# A minibinder on the helical face of a DUF2383 protein

The starting design was a 72-residue minibinder that laid its third helix against a helical surface of the target, a bacterial DUF2383 domain-containing protein. Every structure and binding effect described here was computed rather than measured.

Target sequence: MKKEDKILVKLNDVFLMNEAIEKTYEKTCEKASNTSTKAFLKEKSLERHNFGEMLQDEIKKFDTNVEESIMTRRRYHLYMKSFSSLLQIENNRDLLNAIYDVELLCIEKYNKLLREINLSLSLCRLLVKQQDNIQNGMRLIKKELVFIK

Starting design: DKLEELAKELQEVILDKEKSKEVSKKIKDEMKKQGKINDEKEVDAWFAFDIGAYQAQGGDVDILELVEDIAQ

Co-folded model of the target and the binder:
Amino acid sequence: MKKEDKILVKLNDVFLMNEAIEKTYEKTCEKASNTSTKAFLKEKSLERHNFGEMLQDEIKKFDTNVEESIMTRRRYHLYMKSFSSLLQIENNRDLLNAIYDVELLCIEKYNKLLREINLSLSLCRLLVKQQDNIQNGMRLIKKELVFIK
Amino acid sequence: DKLEELAKELQEVILDKEKSKEVSKKIKDEMKKQGKINDEKEVDAWFAFDIGAYQAQGGDVDILELVEDIAQ
């Protein structure tokens, strides 16, 4: 098996997850009533748009077009279906907990990719930077959960 | 099969936070026993999100589908 193919599959999975999160956070922001939560979701949706653009730039460096595969469409649909649960949560504390869990899943997907042996330096630096931004957001959610307790 | 039985058990206790945690751990252990887990922490995160969202009345969760999707 080509090692580059293993990296591309996991990188595309991280890209698809970020695209689904971007769209879901935008929609959830529109429905949420809590001002702090709406601001967080808006900011993170914009951040995820940027993440997606940078990840796509890295994907294009590979010679294979994975974006058109049947598996890609199935993975994206899985994320969209799962994350749409956020739209049904009305209680703000419960919504913040669910957002935290989405972000934690995202962290674990980044960790899974970062464990690959032959990541390029540019890709590794990008992934670490994006993961750090996600972790910073998770800390803000925890602070908010303690405050509203 | 055993996973199917555990999935039905989880569905029955999904709103009980204590029992749902116990049954979801049994499902993860059985998935691990069958060699269906590549990343244990990712599986933990998937269960935490989907079960938590359903308990918050935020999701429509089919536990058997979730198990099958995670196993990929």
């Amino acid at each position: 098996m080509k090692k580059e193919d293993k990296i591309l599959v996991k990188l595309n999975d991280v890209f698809l997850m970020n695209e689904a999160i971007e769209k879901t956070y935008e929609k959830t922001c529109e429905k949420a009533s809590n001002t702090s939560t709406k601001a967080f979701l808006k900011e993170k949706s914009l951040e995820r748009h940027n993440f997606g653009e940078m990840l796509q730039d890295e994907i294009k460096k590979f010679d294979t077009n994975v974006e058109e595969s049947i598996m890609t469409r199935r993975r994206y649909h899985l994320y969209m279906k799962s994350f749409s649960s956020l739209l049904q949560i009305e209680n703000n504390r419960d919504l913040l907990n669910a957002i935290y869990d989405v972000e934690l899943l995202c962290i674990e997907k980044y960790n899974k990719l970062l464990r690959e042996i032959n990541l390029s330096l540019s890709l590794c630096r990008l992934l670490v930077k994006q993961q750090d931004n996600i972790q910073n957001g998770m800390r803000l959610i925890k602070k908010e959960l303690v405050f509203i307790k | 099969d055993k996973l199917e039985e555990l999935a039905k058990e989880l569905q029955e206790v999904i709103l009980d936070k204590e029992k749902s945690k116990e049954v979801s751990k049994k499902i993860k252990d059985e998935m691990k026993k069958q060699g269906k887990i590549n990343d244990e922490k990712e599986v933990d995160a998937w269960f935490a999100f989907d079960i938590g969202a359903y308990q918050a009345q935020g999701g429509d969760v089919d536990i058997l589908e979730l198990v099958e999707d995670i196993a990929q």

At the centre, binder W46 and F49 rested on a largely nonpolar target patch that included Y79, F83, V102 and L105. Binder D39, K41 and E42 faced charged target residues at one end of helix 3, and A56 met target I89 and D94 at the other. From helix 4, binder E65 paired with target K81, and binder D69 lay against target L78.

## Along helix 3

The first mutant, K41E, reversed the charge of a binder lysine that lay against target E108. It was predicted to bind much less readily than the starting design, which was retained. No reliable pose emerged. Repulsion from E108 may have contributed in this setting, though that would depend on how the helix sat.

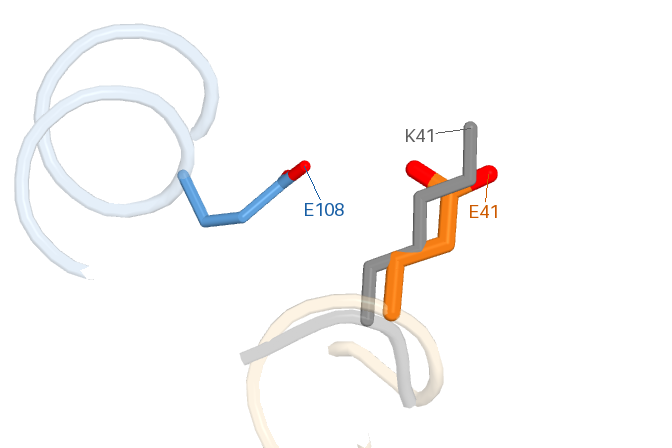
K41E laid onto the earlier design's pose near target E108, with the old side chain gray, the new one orange and target residues blue. Only one of the repeated predictions is pictured each time, with dashes for its possible hydrogen bonds; the description keeps to bonds found in a majority of the models.

D50N replaced a binder aspartate that only grazed target S82. Predicted affinity rose, and this mutant became the best design so far. The asparagine touched S82 just as lightly, so the contacts did not explain the gain. A neutral amide may have been cheaper than a carboxylate to shield partly from water.

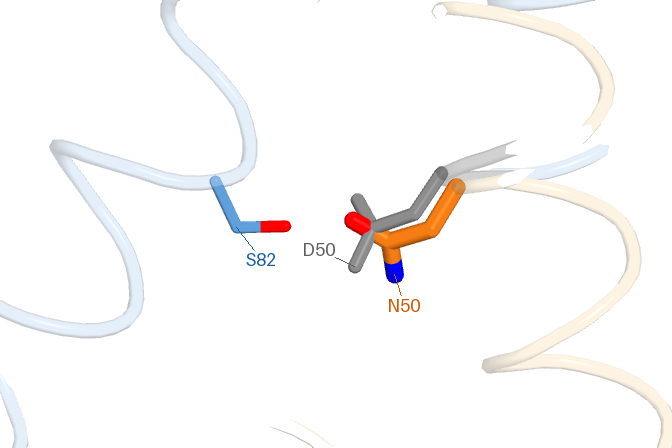
Binder mutation D50N beside target S82.

The next mutant combined K41E, beside target E108, with A56K, at an alanine resting on target I89 and D94. Its modelled grip was far weaker than that of the D50N design. It could not be placed with confidence, and the pairing left each mutation's share of the loss unresolved.

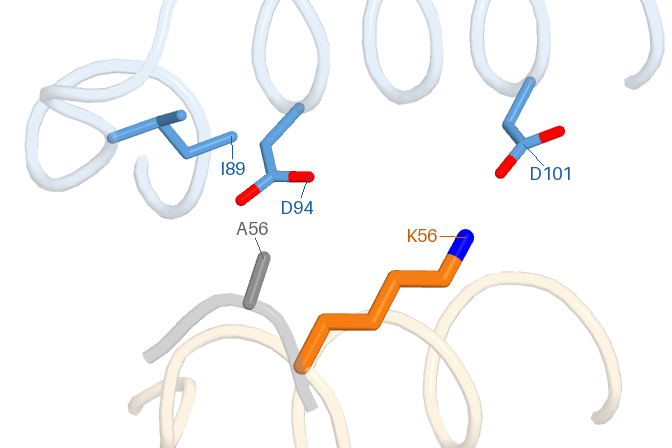
Binder mutation A56K with target I89, D94 and D101.

A45Q lengthened a binder alanine that sat against target L104 and L105. Computed affinity declined steeply relative to the best design so far, and no dependable pose was found. A methyl group suits a close approach to two leucines, and the longer, polar glutamine probably lacked room.

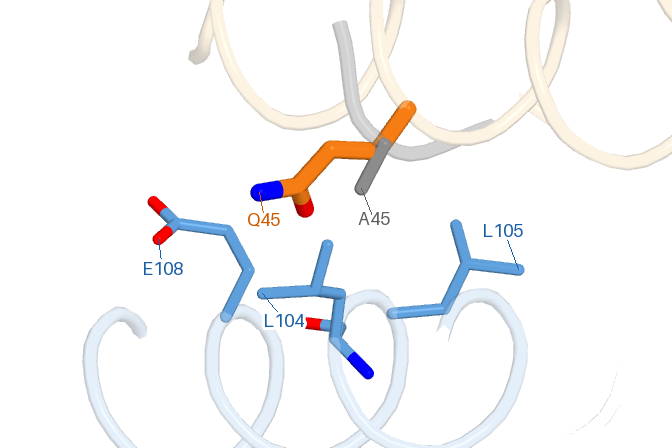
Binder mutation A45Q with target L104, L105 and E108.

A56K was then made alone, replacing the alanine on target I89 and D94. Following this mutation, the binder was predicted to bind far more weakly. Its placement was uncertain, which suggested that this version of the helix end could not accommodate a long, charged side chain, despite the nearby acid.

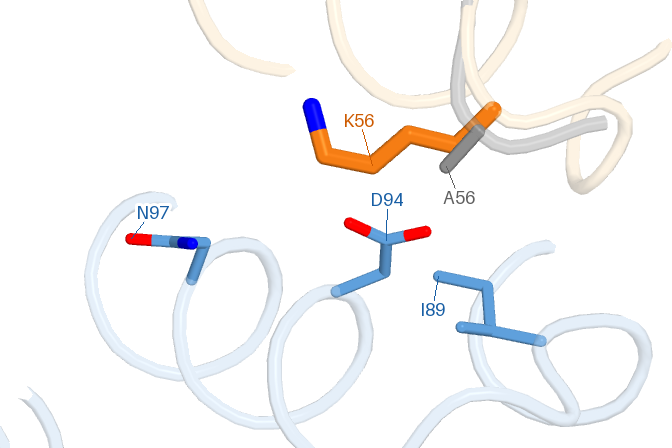
Binder mutation A56K with target I89, D94 and N97.

## The nonpolar centre

One mutant carried W46Y, F49Y and G58N. Binder W46 had covered target Y79, S82 and L105; binder F49 had nestled among target S82, F83, L86, D101 and V102; and the loop glycine had skimmed target S85, Q88 and I89. The mutant was expected to bind much less readily, and it had no credible pose. Hydroxyl groups may have been poorly tolerated in the nonpolar centre, but no single mutation could be blamed.

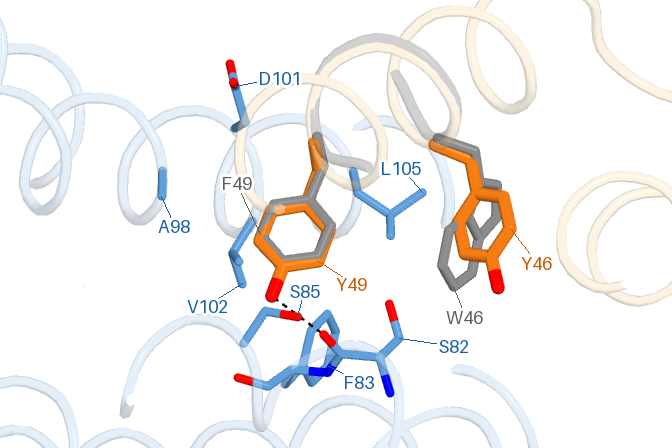
Binder mutations F49Y and W46Y with target residues including S82, F83, V102 and L105.

F49L and A56T together altered that central phenylalanine and the alanine on target I89 and D94. Predicted affinity fell, leaving the D50N design in place. The threonine kept both of the alanine's partners, while the leucine held target F83, D101 and V102 but no longer reached S82 or L86. Poorer filling of the patch was a plausible cause, although the branched threonine could also have contributed.

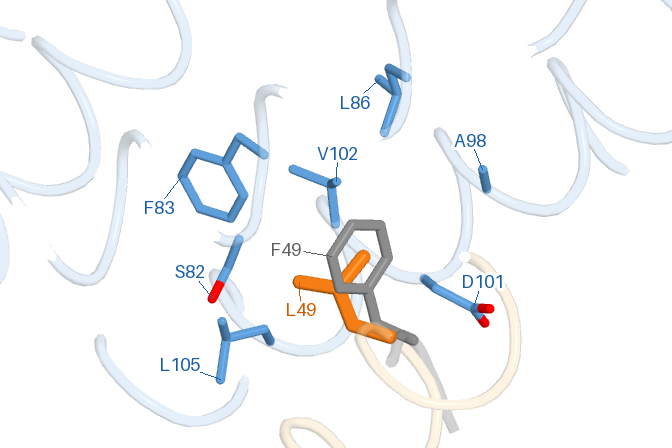
Binder mutation F49L among target S82, F83, L86, D101 and V102.

## The flanks and the centre

D69L, on helix 4, replaced a binder aspartate lying against target L78. It yielded a binder predicted to grip about as firmly as the best design so far, and it was not adopted. The leucine contacted target L78 and Y79, its backbone hydrogen-bonded to target R75, and binder W46 gained contact with target F83. These additions looked chemically suitable but brought no clear benefit.

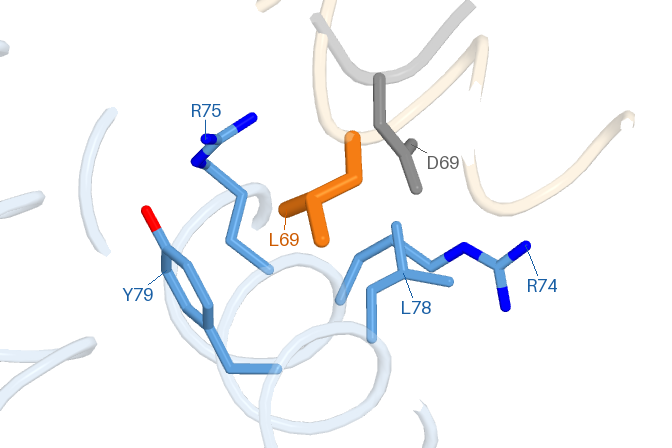
Binder mutation D69L with target R74, R75, L78 and Y79.

D39W changed a binder loop aspartate that formed a salt bridge with target R115 while sitting near the like-charged target E108. Computed affinity dropped sharply, and the complex had no trustworthy arrangement. Losing the ion pair and forcing a bulky ring among charged residues were both possible causes.

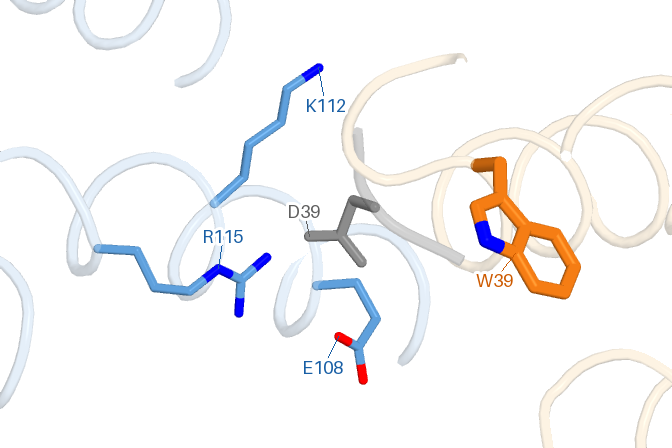
D39W laid onto the earlier design's pose, with target E108, K112 and R115.

K41H, E42V and F49N came together. The binder's lysine had touched target E108, its glutamate had formed salt bridges with target K109 and K112, and its phenylalanine had occupied the patch around target F83 and V102. Afterwards, predicted binding was much weaker, with no settled pose. The mutant gave up both charge pairing and nonpolar bulk, and either loss might have mattered.

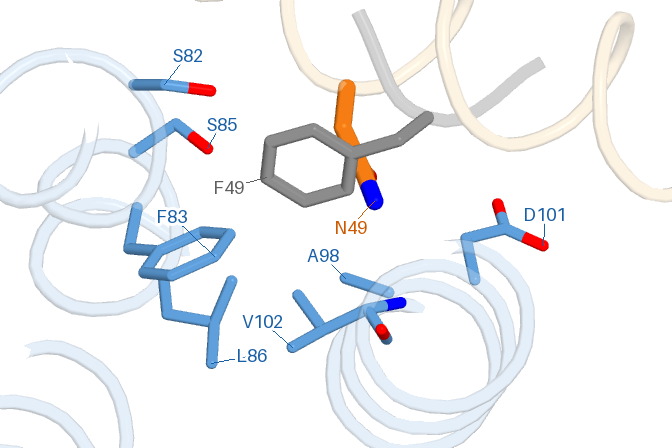
Binder mutation F49N among target S82, F83, L86, D101 and V102.

K41E, W46M and D69L were combined next. The binder's lysine had rested on target E108, its tryptophan on target Y79, S82 and L105, and its aspartate on target L78. This mutant was predicted to bind more readily and became the best design so far, carrying all three mutations forward with D50N.

The pose shifted. Binder M46 lay on target L78, Y79 and L105, binder L69 met target H77 and L78, and binder E41 merely brushed target K112. Binder D39 switched its salt bridge from target R115 to K112, binder E42 gained one with target R75, and binder F49 reached target L105. A flexible methionine may have permitted a seating in which the new glutamate avoided target E108, but W46M was never tested alone. The combination achieved what neither K41E nor D69L had achieved singly.

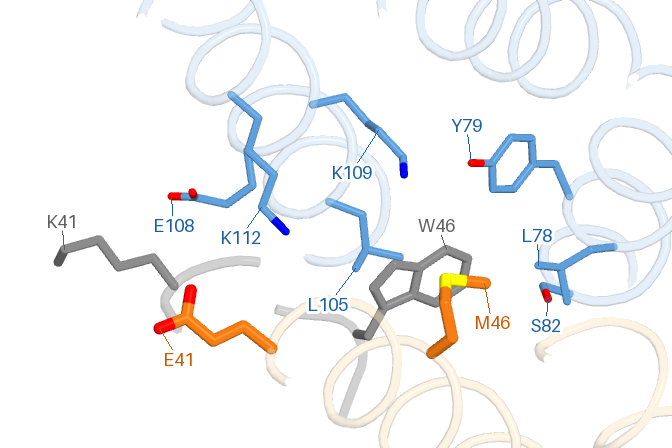
Binder mutations W46M and K41E with target L78, Y79, L105, E108 and K112.

E65H and L69H changed two helix 4 residues: a glutamate paired with target K81 and a leucine resting on target H77 and L78. Predicted affinity went down steeply, and neither mutation was kept. Binder H65 still touched K81 but made no salt bridge, and binder H69 retained only L78. Histidine, polar and mostly neutral, was probably a poor substitute for the charge, the nonpolar surface or both.

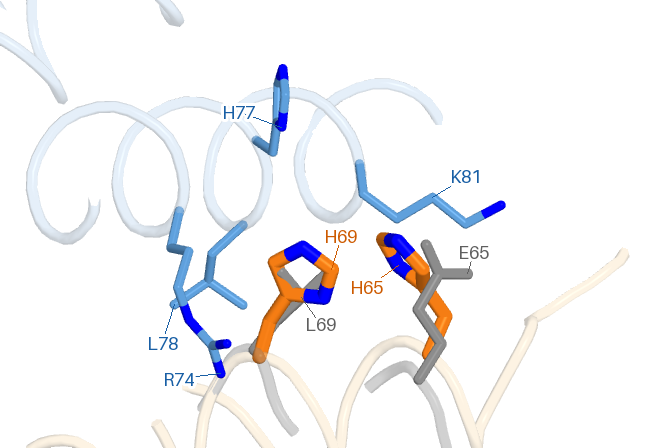
Binder mutations L69H and E65H with target R74, H77, L78 and K81.

## The far end of helix 3

Q57G removed a binder loop side chain that leaned on target I89. The resulting binder had a firmer modelled grip and became the best design so far. The glycine made only glancing contact with target Q88 and I89, and the pose moved again. Binder D39 returned from target K112 to R115, and binder E41 now lay against target E108, so that proximity was tolerable here. Binder E42 lost target R75, and binder M46 lost target L78. These contacts offered no clear reason for the gain; glycine may have eased the turn out of the helix.

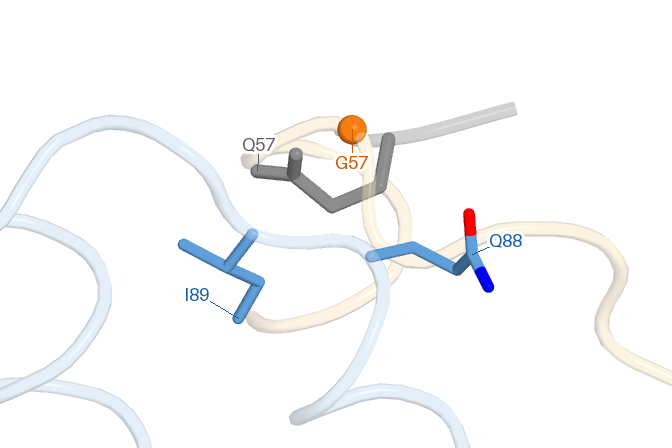
Binder mutation Q57G beside target Q88 and I89.

L15K and A56K were made together. Binder L15, in a loop, had no persistent contact with the target, while the alanine still sat on target I89 and D94. Computed affinity improved, and both mutations entered the best design so far.

Binder K15 likewise had no steady partner. In a shifted pose, binder K56 ran along target D94, N97 and A98 and formed a salt bridge with target D101. Binder D39, E42 and M46 regained target K112, R75 and L78, respectively. Lysine suited this acidic stretch, and the intervening mutations, perhaps the adjacent glycine, may have let it fit where it previously had not. A contribution from L15K could not be excluded.

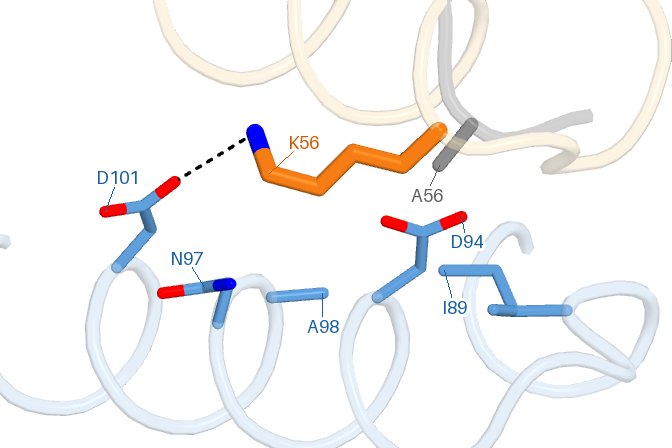
Binder mutation A56K with target I89, D94, N97, A98 and D101.

## The middle of helix 3 and its surroundings

M46Y put an aromatic ring in place of the binder methionine lying on target L78, Y79 and L105. Following this mutation, predicted binding was weaker, and methionine stayed. The tyrosine kept contact with target Y79 and L105 and hydrogen-bonded to Y79 and K109, but it lost L78. The pose shifted, separating binder E42 from target R75 and moving binder D39 from target K112 to R115. The new hydrogen bonds apparently did not repay the cost of fitting a rigid ring.

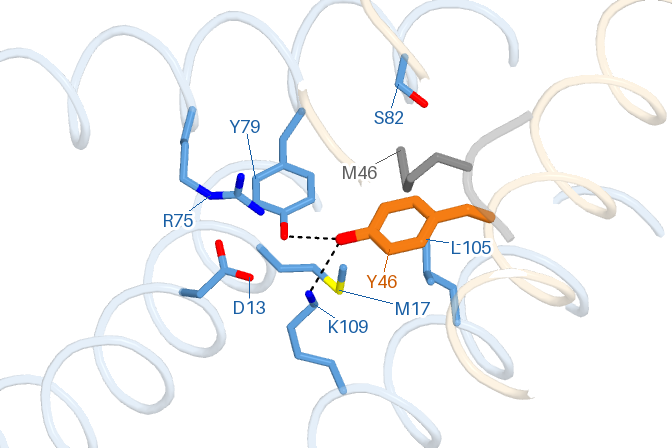
Binder mutation M46Y with target residues including R75, Y79, L105 and K109.

Another mutant combined E41K, N50K and E68L. The two binder glutamates had lightly touched target K112 and R74, respectively, and the asparagine had by now formed a hydrogen bond to target S82. The mutant was expected to bind much less readily and was set aside.

Binder K41 settled on target E108, binder K50 hydrogen-bonded to target S85 and the backbone of S82, and binder L68 grazed target R75. Binder D39 traded its salt bridge with target K112 for one with R115, while binder E42 and M46 lost target R75 and L78. A long lysine near the centre may have disturbed the seating, but the three effects were not separated.

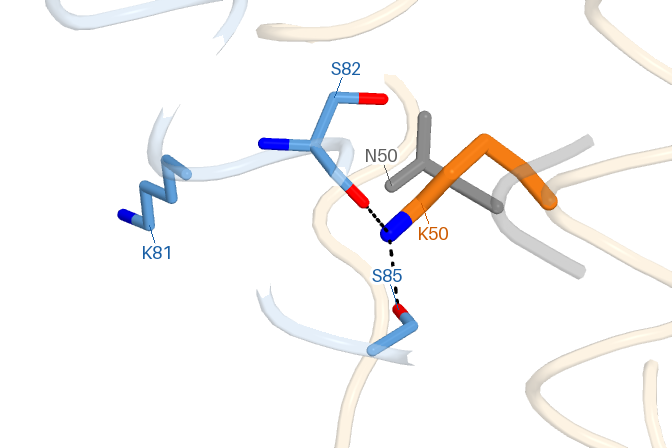
Binder mutation N50K with target K81, S82 and S85.

F49N alone replaced the binder ring that lay among target S82, F83, D101, V102 and L105. Predicted affinity fell far below that of the best design so far, and no reliable pose remained. A small polar amide presumably could not replace the ring's nonpolar surface, in keeping with the losses in every other mutant that changed this position.

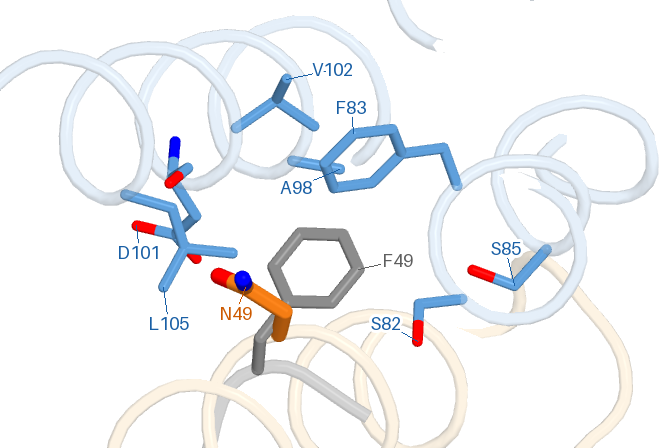
F49N laid onto the earlier design's pose, with target S82, F83, D101, V102 and L105.

D39L replaced the binder aspartate that now paired with target K112. It yielded a binder with a looser predicted grip and was not kept. The leucine found no lasting partner, and binder M46 lost contact with target L105. As with tryptophan at this position, removing the salt bridge was a likely cost.

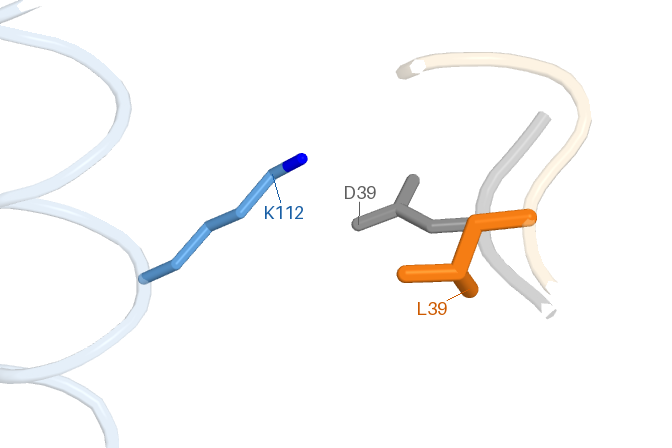
Binder mutation D39L near target K112.

## The whole interface

The best design overall was the one obtained with L15K and A56K, which also carried K41E, W46M, D50N, Q57G and D69L. It was predicted to bind far better than the starting design, and its interface was modelled with confidence.

Final design: DKLEELAKELQEVIKDKEKSKEVSKKIKDEMKKQGKINDEEEVDAMFAFNIGAYQKGGGDVDILELVELIAQ

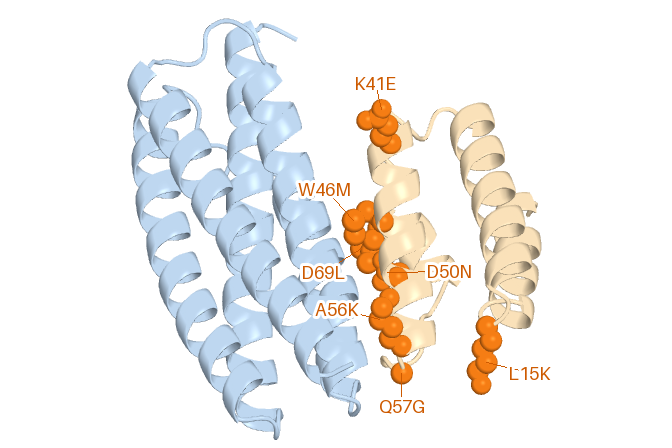
The final complex, with the target pale blue, the binder pale orange and the side chains that differ from the start as orange spheres.

For this target, the predictions favored a nonpolar centre: phenylalanine at binder position 49 against target F83 and V102, and methionine rather than tyrosine at 46 across target L78, Y79 and L105. Beside these, they favored a small alanine at binder position 45 and a neutral asparagine at 50, facing target S82.

Around that centre, the favored design paired opposite charges: binder D39 with target K112, binder E42 with target R75 and K109, binder E65 with target K81, and binder K56 with target D101. Binder L69 and I70 covered target L78, and glycine was preferred at binder position 57. Some of these choices were tested only in combination, and I70 was never varied.

The predictions argued against a small polar residue at binder position 49, a longer polar one at 45 and nonpolar replacements for the acid at 39. Glutamate at 41 and lysine at 56 were favored only alongside other mutations, so neither should be transferred to a new binder without regard to its neighbours and pose.